The target is a flavodoxin-like fold domain-containing protein from Bacteroidales.

Target sequence: MVTIVFAHPWHGSFNKAILDAIIDEYDNNNVAYEVLDLHKDNFNPVFTEDELSVYNKGKVLDPLILRYQQVIKKSDKMIFIFPNWWNTMPAILKGFFDKVLLKDFAFNYEGGFNALLDIEQSLIITTSEHPSPNFKNTIENGLIGDMLKPVGIRNSVWLSCEGTSKGTDEMRESFIDLVKQAIR

Starting nanobody, numbered sequentially along the chain: QVQLVESGGGLVQAGGSLRLSCAVSGRTSSTFSVGWFRQAPGKEREFVATIFWINGYTLYADSVKGRFTISRDTAKNMVFLQMNSLKIEDTALYYCAVSLSFRLSSEGYGGDADYWGQGTQVTVSS

Structure prediction before any mutation:
């Protein structure tokens, strides 16, 4: 089963068009998937005082987070779809990593740091309005190296569409075709 | 850690053919594609062709479509570029390259790969 984490608030966006193309491809090929649409689900990315009070106990207060964890636990592949905002991910997606990939679900400290997830593949799909030469370091070292791999989300591939503010329909269509090929 | 060794370059007349080979060792689990770039003297390095490692999907630069064919032998970790109907404009140093990511911009394919071979010269004479 594939978990798709979608972090864009606007359903008319290029990020949404990418999501729709993936869903269409998976529906046509009978691939099981779930979409975690963080904005549509009204996911709260900010830790509350109460949430922090139980953090080290592995307790989750928000039933949406529990649902997300249950979906992720069933997955052998993850896809992340988000825009490049300020050379990084949107705040709502950062909150997903902060509040969903918790101790005793994604990692523990039994004789040292241990990954608890076992997700064979991940695909990271980003869009940038402008050329973004420094974004490679954010994705490859930050997200892949320091956030995904340590918790057991492996074999990450990054597909990036840059300069979308000056892009043509042909460029956007070509990128969607590339995404469709990468998920096959 | 990734090492790339190209072979098969040489001198050929226009209209002729060459086959380039690339031996890939130390390939990482994150390898997305293995492909070919080229650089003519005084010009920037440009994309030629690539093959997705996971499923064998191929992409070509417009300038070589229909003339060049990329293929792979996954058991031997080899990538091949069959170059037919060669033109003088195809004269360049040809690099094998491994990419861990793929970037598309309004200006076309990104010419960025993560690991590069030393190159093999292809010279097309009239």
């Amino acid at each position: 089963m594939v978990t798709i984490v979608f972090a864009h608030p606007w359903h008319g966006s290029f990020n949404k068009a990418i999501l729709d193309a993936i869903i269409d491809e998976y529906d046509n090929n009978n691939v099981a998937y779930e979409v975690l649409d963080l904005h549509k689900d009204n996911f709260n990315p900010v830790f509350t005082e109460d949430e922090l009070s139980v953090y080290n106990k592995g307790k989750v207060l928000d039933p949406l987070i529990l649902r997300y964890q249950q979906v992720i636990k069933k997955s052998d592949k993850m896809i992340f779809i988000f825009p490049n905002w300020w050379n990084t991910m949107p705040a709502i997606l950062k909150g997903f990593f902060d509040k969903v990939l918790l101790k005793d679900f994604a990692f523990n400290y039994e004789g040292g740091f241990n990954a608890l997830l076992d997700i064979e593949q991940s695909l990271i799909i980003t869009t940038s309005e402008h050329p973004s030469p420094n974004f490679k370091n954010t994705i490859e070292n930050g997200l892949i190296g320091d956030m995904l791999k340590p918790v057991g989300i492996r074999n990450s591939v990054w597909l990036s569409c840059e300069g979308t503010s000056k892009g043509t329909d042909e460029m956007r269509e070509s990128f969607i075709d590339l995404v469709k090929q990468a998920i096959r | 850690q990734v090492q790339l060794v190209e072979s098969g370059g040489g001198l050929v007349q226009a209209g002729g053919s060459l086959r380039l080979s690339c031996a890939v060792s130390g390939r990482t689990s994150s390898t997305f594609s293995v492909g070919w770039f080229r650089q003519a003297p005084g010009k920037e390095r440009e994309f030629v062709a690539t093959i997705f490692w996971i499923n064998g999907y191929t992409l070509y630069a417009d300038s070589v479509k229909g003339r060049f064919t990329i293929s792979r032998d996954t058991a031997k970790n080899m990538v091949f570029l069959q170059m037919n109907s060669l033109k003088i404009e195809d004269t360049a140093l040809y690099y094998c390259a491994v990419s861990l990511s793929f970037r598309l911009s309004s200006e076309g394919y990104g010419g960025d790969a993560d690991y590069w071979g030393q190159g093999t010269q292809v010279t097309v004479s009239s």

Every structure and outcome here is a computer prediction, and none is a laboratory measurement.

## Candidate 1: Leu104Phe

The binder's Leu104, in CDR3, packs against target Met171, Ser174 and Phe175 and forms backbone hydrogen bonds with Ser160 and Glu162. Does Leu104Phe help or harm predicted binding?

Result: Neither, really, and the starting design remains the parent. The nanobody adopts a different pose, with Phe104 against target Cys161, Gly163, Thr164, Gly167, Met171 and Arg172. Of its backbone bonds, only the one to Glu162 survives. The ring may find enough new surface to offset the losses.

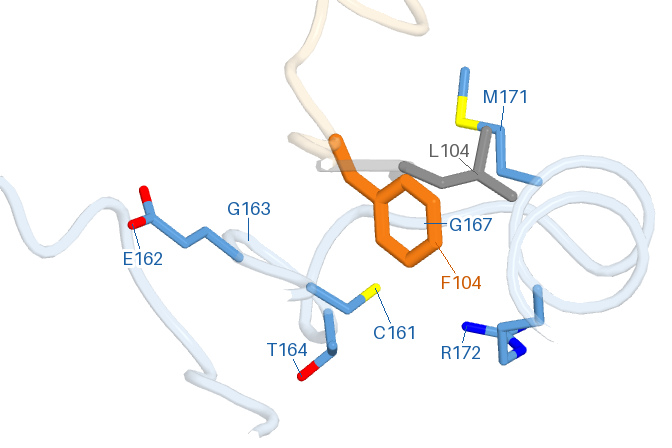
Leu104Phe with the old binder overlaid on the new pose, showing the old side chain in gray, the new in orange and target residues, including Glu162, Met171 and Arg172, in blue. Only one of the repeated predictions is pictured each time, with dashes for its possible hydrogen bonds; the text follows the consensus of the predictions, so the two can differ.

## Candidate 2: Ser105Asn

Ser105, in CDR3, only grazes target Glu162 and Met171. If the parent acquires Ser105Asn, which way does predicted binding move?

Result: Probably nowhere, so the parent stays. Asn105 rests against Glu162. Another modest polar side chain seems acceptable here without adding much.

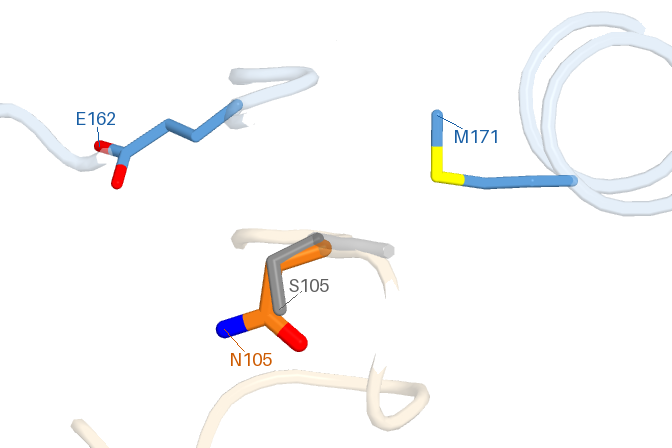
Ser105Asn with target Glu162 and Met171.

## Candidate 3: Tyr57His

Tyr57, in CDR2, lies against target Gln181. Is Tyr57His expected to make a weaker binder?

Result: Yes, a weaker one, and the swap is dropped. The candidate cannot be placed on the target with confidence. Histidine's smaller, more polar ring may cover Gln181 less well.

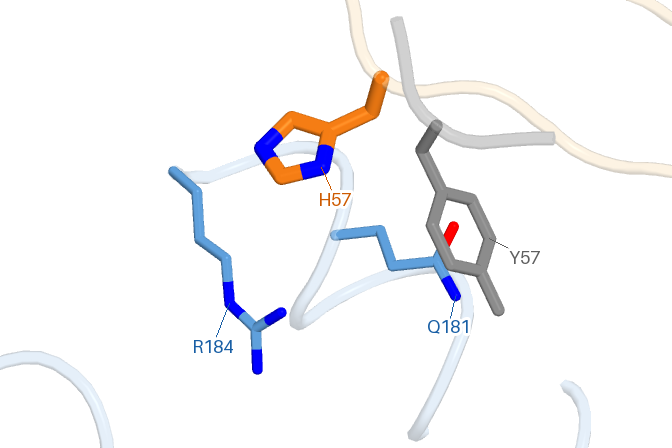
Tyr57His with target Gln181 and Arg184.

## Candidate 4: Leu104His

Leu104 sits against the target's helical Met171, Ser174 and Phe175, its backbone bonded to Ser160 and Glu162. Does Leu104His give better predicted affinity than the parent has?

Result: No, poorer, so leucine stays. No reliable pose emerges. Since phenylalanine is tolerated, albeit in another pose, the likely problem is histidine's polarity on a largely hydrophobic patch.

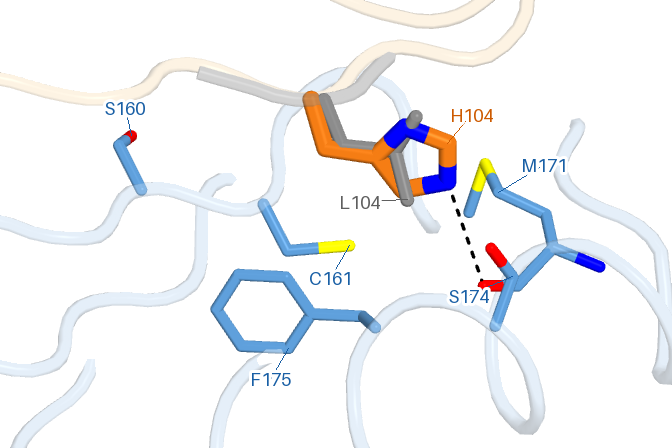
Leu104His with target Ser160, Cys161, Met171, Ser174 and Phe175.

## Candidate 5: Ser30Ala

Ser30, in CDR1, brushes target Asn155, Ser156 and Val157. Is Ser30Ala predicted to help or harm binding?

Result: Neither, and the parent is unchanged. Ala30 packs against Asn155, and the serine hydroxyl appears dispensable.

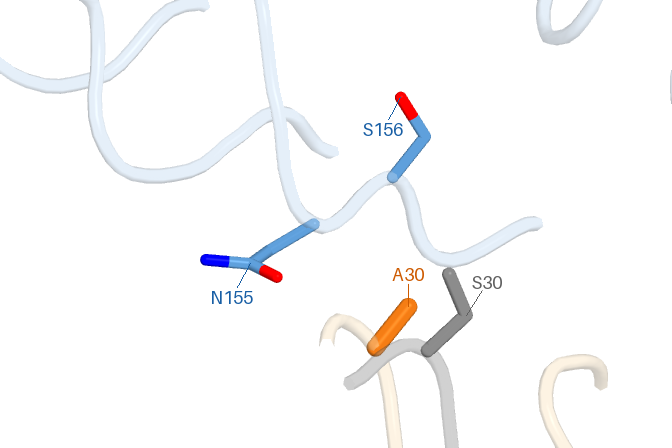
Ser30Ala with target Asn155 and Ser156.

## Candidate 6: Phe102Val

Phe102, in CDR3, forms backbone hydrogen bonds with target Trp158 and Ser160 and leans on Leu178. Where does Phe102Val take modelled binding?

Result: Upward, most likely, and this candidate becomes the parent. Val102 keeps those contacts and adds packing against target Leu159. Valine favors an extended backbone, which may suit pairing with the target's strand, and its compact shape may fit better between the two leucines.

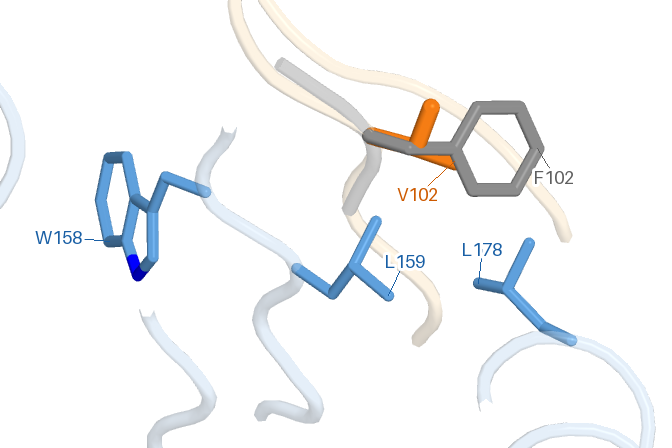
Phe102Val with target Trp158, Leu159 and Leu178.

## Candidate 7: Tyr57Pro

Tyr57 still rests on target Gln181. Does Tyr57Pro weaken predicted binding?

Result: Yes, and it is set aside. Pro57 also contacts Gln181, but CDR3 loosens: Leu100 loses its backbone bond to target Trp158, Arg103 leaves Glu162, and Leu104 leaves Met171. Proline's constrained backbone may distort CDR2 and change how the nanobody sits.

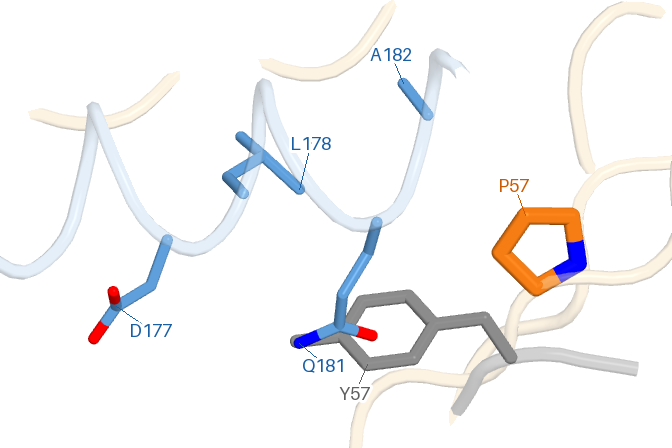
Tyr57Pro with target Asp177, Leu178, Gln181 and Ala182.

## Candidate 8: Ser101Ile

Ser101, in CDR3, packs against target Trp158. Does Ser101Ile improve on the parent's computed affinity?

Result: No, it is far poorer, and serine stays. The prediction offers no dependable pose. Ser101 lies between two residues that bond to the target's backbone, so a bulky side chain may crowd that pairing, even though tryptophan can be a good hydrophobic partner.

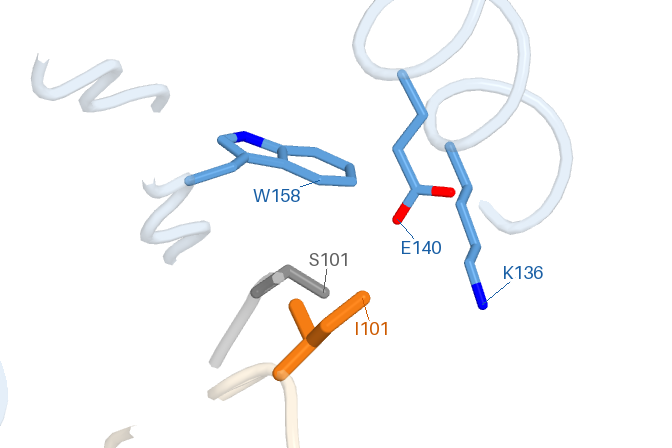
Ser101Ile with target Lys136, Glu140 and Trp158.

## Candidate 9: Tyr57Arg

Tyr57 presents an aromatic ring to target Gln181. Does Tyr57Arg help or harm modelled binding?

Result: It harms it greatly and is discarded. The binder's placement becomes uncertain. A flexible, charged chain is probably a poor substitute for tyrosine's rigid, neutral ring.

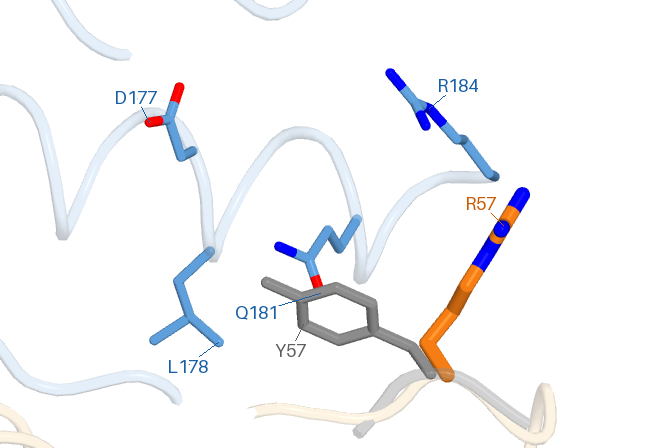
Tyr57Arg with target Asp177, Leu178, Gln181 and Arg184.

## Candidate 10: Ser105Ile

Ser105 makes only glancing contact with target Glu162 and Met171. Suppose the parent gains Ser105Ile: which way is binding expected to go?

Result: Downward, most likely, so the parent stands. Ile105 packs against target Pro131 and Glu162. The binder's Arg103 trades Glu162 for Trp158 and Ser160, and its Ser106 gains a backbone bond to Glu162. New contacts do not guarantee a gain: a greasy side chain may suit the glutamate less well than serine or asparagine does.

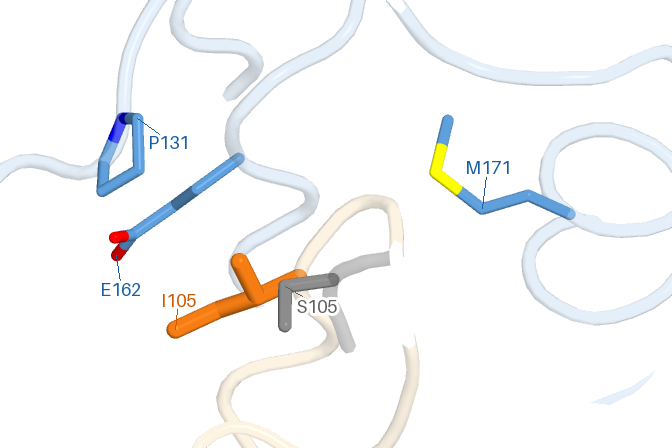
Ser105Ile with target Pro131, Glu162 and Met171.

## Candidate 11: Tyr57Phe

Tyr57 packs on target Gln181 and carries a hydroxyl on its ring. Is the binder predicted to be weaker with Tyr57Phe?

Result: Yes, weaker, and tyrosine stays. Phe57 still meets Gln181, and the binder's Ser30 and Phe32 gain contacts. However, Phe52 loses target Ala182, Leu59 loses Leu178, and Leu100 loses its backbone bond to Trp158. The hydroxyl seems to matter, though no hydrogen bond from it is seen that would explain why.

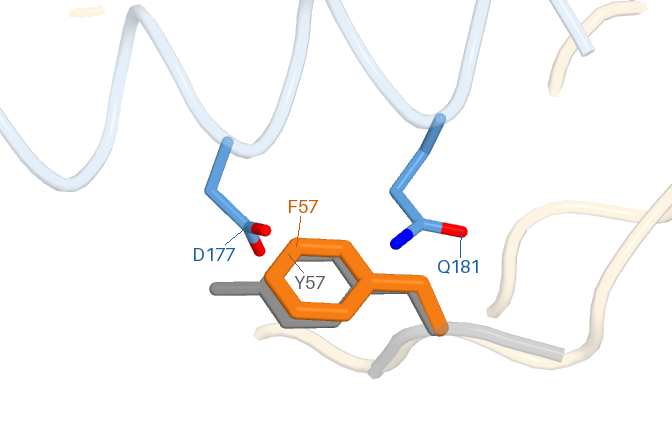
Tyr57Phe with target Asp177 and Gln181, the old binder overlaid on the new pose.

## Candidate 12: Thr31Val

Thr31, in CDR1, has no lasting contact with the target. Does Thr31Val give better predicted affinity than the parent has?

Result: Yes, better, and the new parent carries Thr31Val + Phe102Val. Val31 makes no lasting contact either. Elsewhere, Phe52 gains packing on target Gln181 and Ser105 on Glu162, while Leu59 leaves Leu178. The benefit is presumably indirect, perhaps through the shape of CDR1.

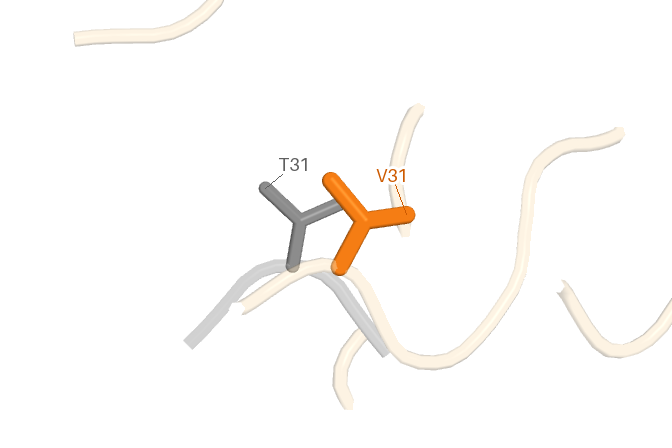
Thr31Val, with no target residue near enough to draw.

## Candidate 13: Tyr57His

In this parent, too, Tyr57 lies against target Gln181. Does Tyr57His now help or harm computed binding?

Result: It harms it severely and is dropped. Again no trustworthy pose appears. The two valines do not make up for losing tyrosine, whose size and hydroxyl may both count.

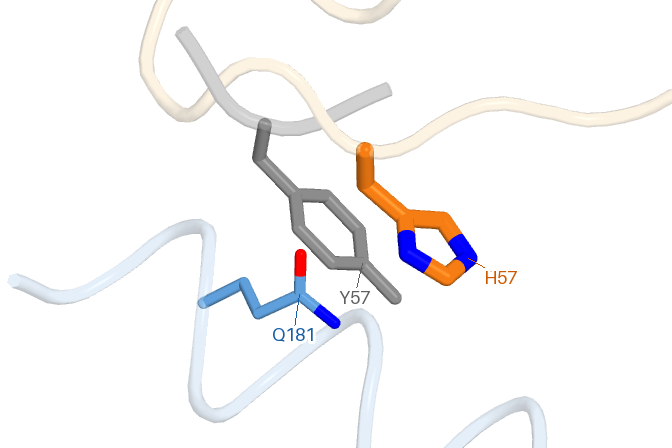
Tyr57His with target Gln181.

## Candidate 14: Gly110Pro

Gly110, in CDR3, makes no consistent target contact. If the parent takes on Gly110Pro, where does predicted binding go?

Result: Sharply downward, most likely, so glycine stays. Pro110 also remains off the target, but the pose shifts. Arg103 gains a salt bridge to target Glu162, while Leu100 loses its backbone bond to Trp158, Leu104 leaves Ser174, and Ser105 leaves Glu162. The loop may need backbone angles that glycine allows and proline forbids.

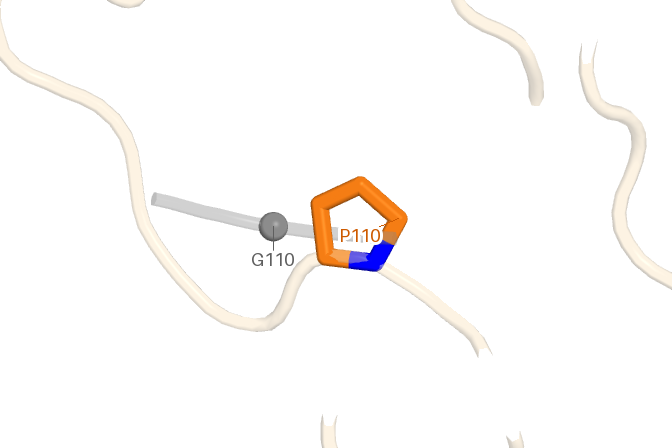
Gly110Pro, with no target residue within drawing range.

## Candidate 15: Ile54Val

Ile54, in CDR2, just skims target Arg184. Would Ile54Val be expected to weaken binding?

Result: Not weaker; stronger, in fact, and the swap joins the parent. Val54 has no steady contact with the target. Trimming a hydrophobic side chain near a charged one may help, but the contacts give no clear explanation.

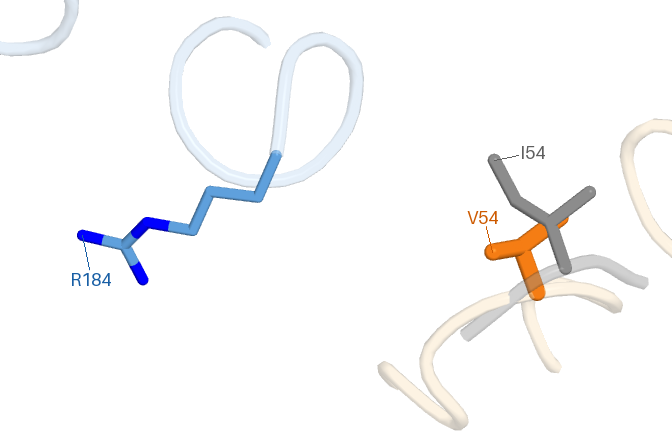
Ile54Val with target Arg184.

## Candidate 16: Ser105Arg

Ser105 now packs against target Glu162. Does Ser105Arg give better modelled affinity than the parent has?

Result: No, far poorer, and it is not kept. No convincing pose is found, despite the prospect of pairing opposite charges. With asparagine tolerated and isoleucine unfavorable, this position probably prefers something small, polar and neutral.

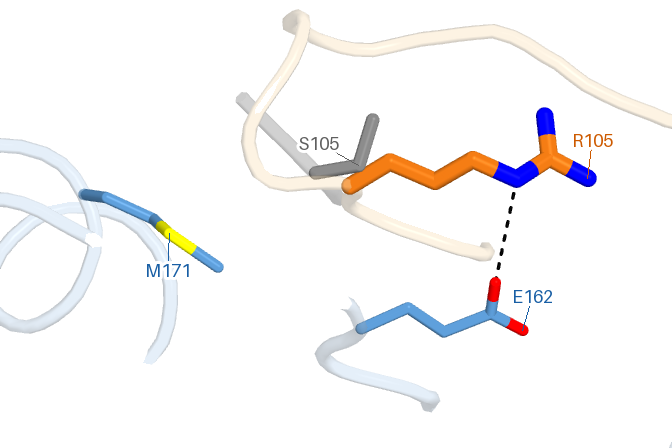
Ser105Arg with target Glu162 and Met171.

## Candidate 17: Phe32Trp

Phe32, in CDR1, packs against target Val157, Leu159 and Ala182. Is Phe32Trp predicted to help or harm binding?

Result: It harms it greatly, and phenylalanine stays. The pose shifts, and Trp32 touches Val157, Gln181 and Ala182 but not Leu159. CDR2 picks up other contacts, yet Phe52 loses target Gln181 and Ala182, and Asn55 trades its hydrogen bond to the Gln181 backbone for one to Asp177. Tryptophan is probably too large for this hydrophobic patch.

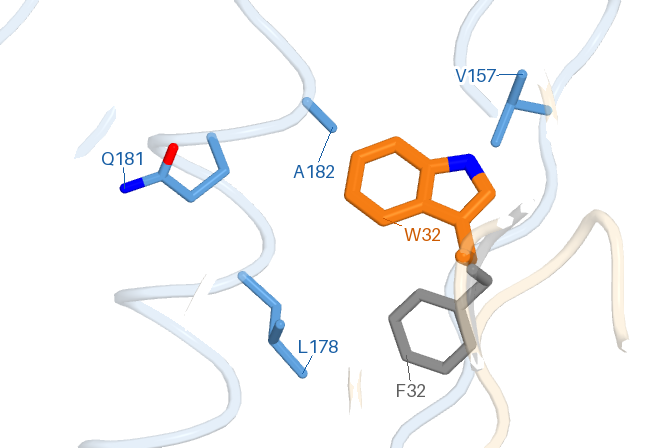
Phe32Trp with target Val157, Leu178, Gln181 and Ala182, the old binder overlaid on the new pose.

## What this target wants

The best design carries Thr31Val + Ile54Val + Phe102Val. It is predicted to bind far better than the starting nanobody, with moderate confidence in the modelled interface.

Final sequence: QVQLVESGGGLVQAGGSLRLSCAVSGRTSSVFSVGWFRQAPGKEREFVATIFWVNGYTLYADSVKGRFTISRDTAKNMVFLQMNSLKIEDTALYYCAVSLSVRLSSEGYGGDADYWGQGTQVTVSS

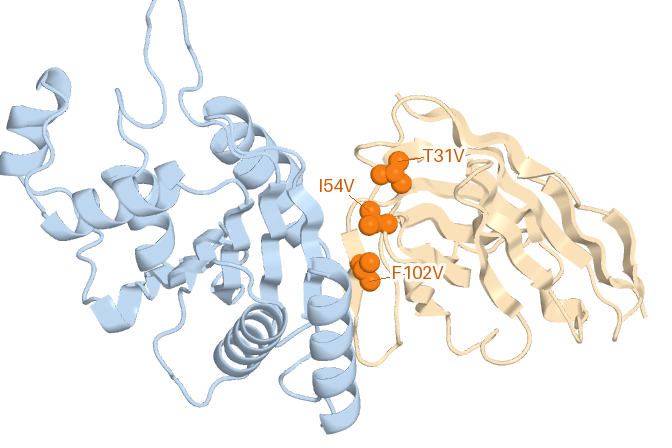
The final complex, with the target pale blue, the binder pale orange and the side chains changed from the start as orange spheres.

The predictions favor a CDR3 that pairs with the target's strand, with the backbones of binder Leu100, Val102 and Leu104 bonded to target Trp158, Ser160 and Glu162. Along this stretch they favor small serine at 101, compact valine at 102, a hydrophobic residue at 104 and a small, neutral polar one at 105. Glycine at 110 seems to support the loop. Binder Asp112 adds a salt bridge to target Lys136, though no swap tests its value.

In the other loops, they favor Phe32 on target Val157, Leu159 and Ala182, and tyrosine at 57 over every replacement tried. Binder Phe52 and Asn55 also hold the helix around Gln181. Valines at 31 and 54 are favored without steady contacts of their own.

The predictions argue against extra bulk at 32 and 101, histidine at 104, isoleucine or arginine at 105, proline at 110 and giving up Tyr57.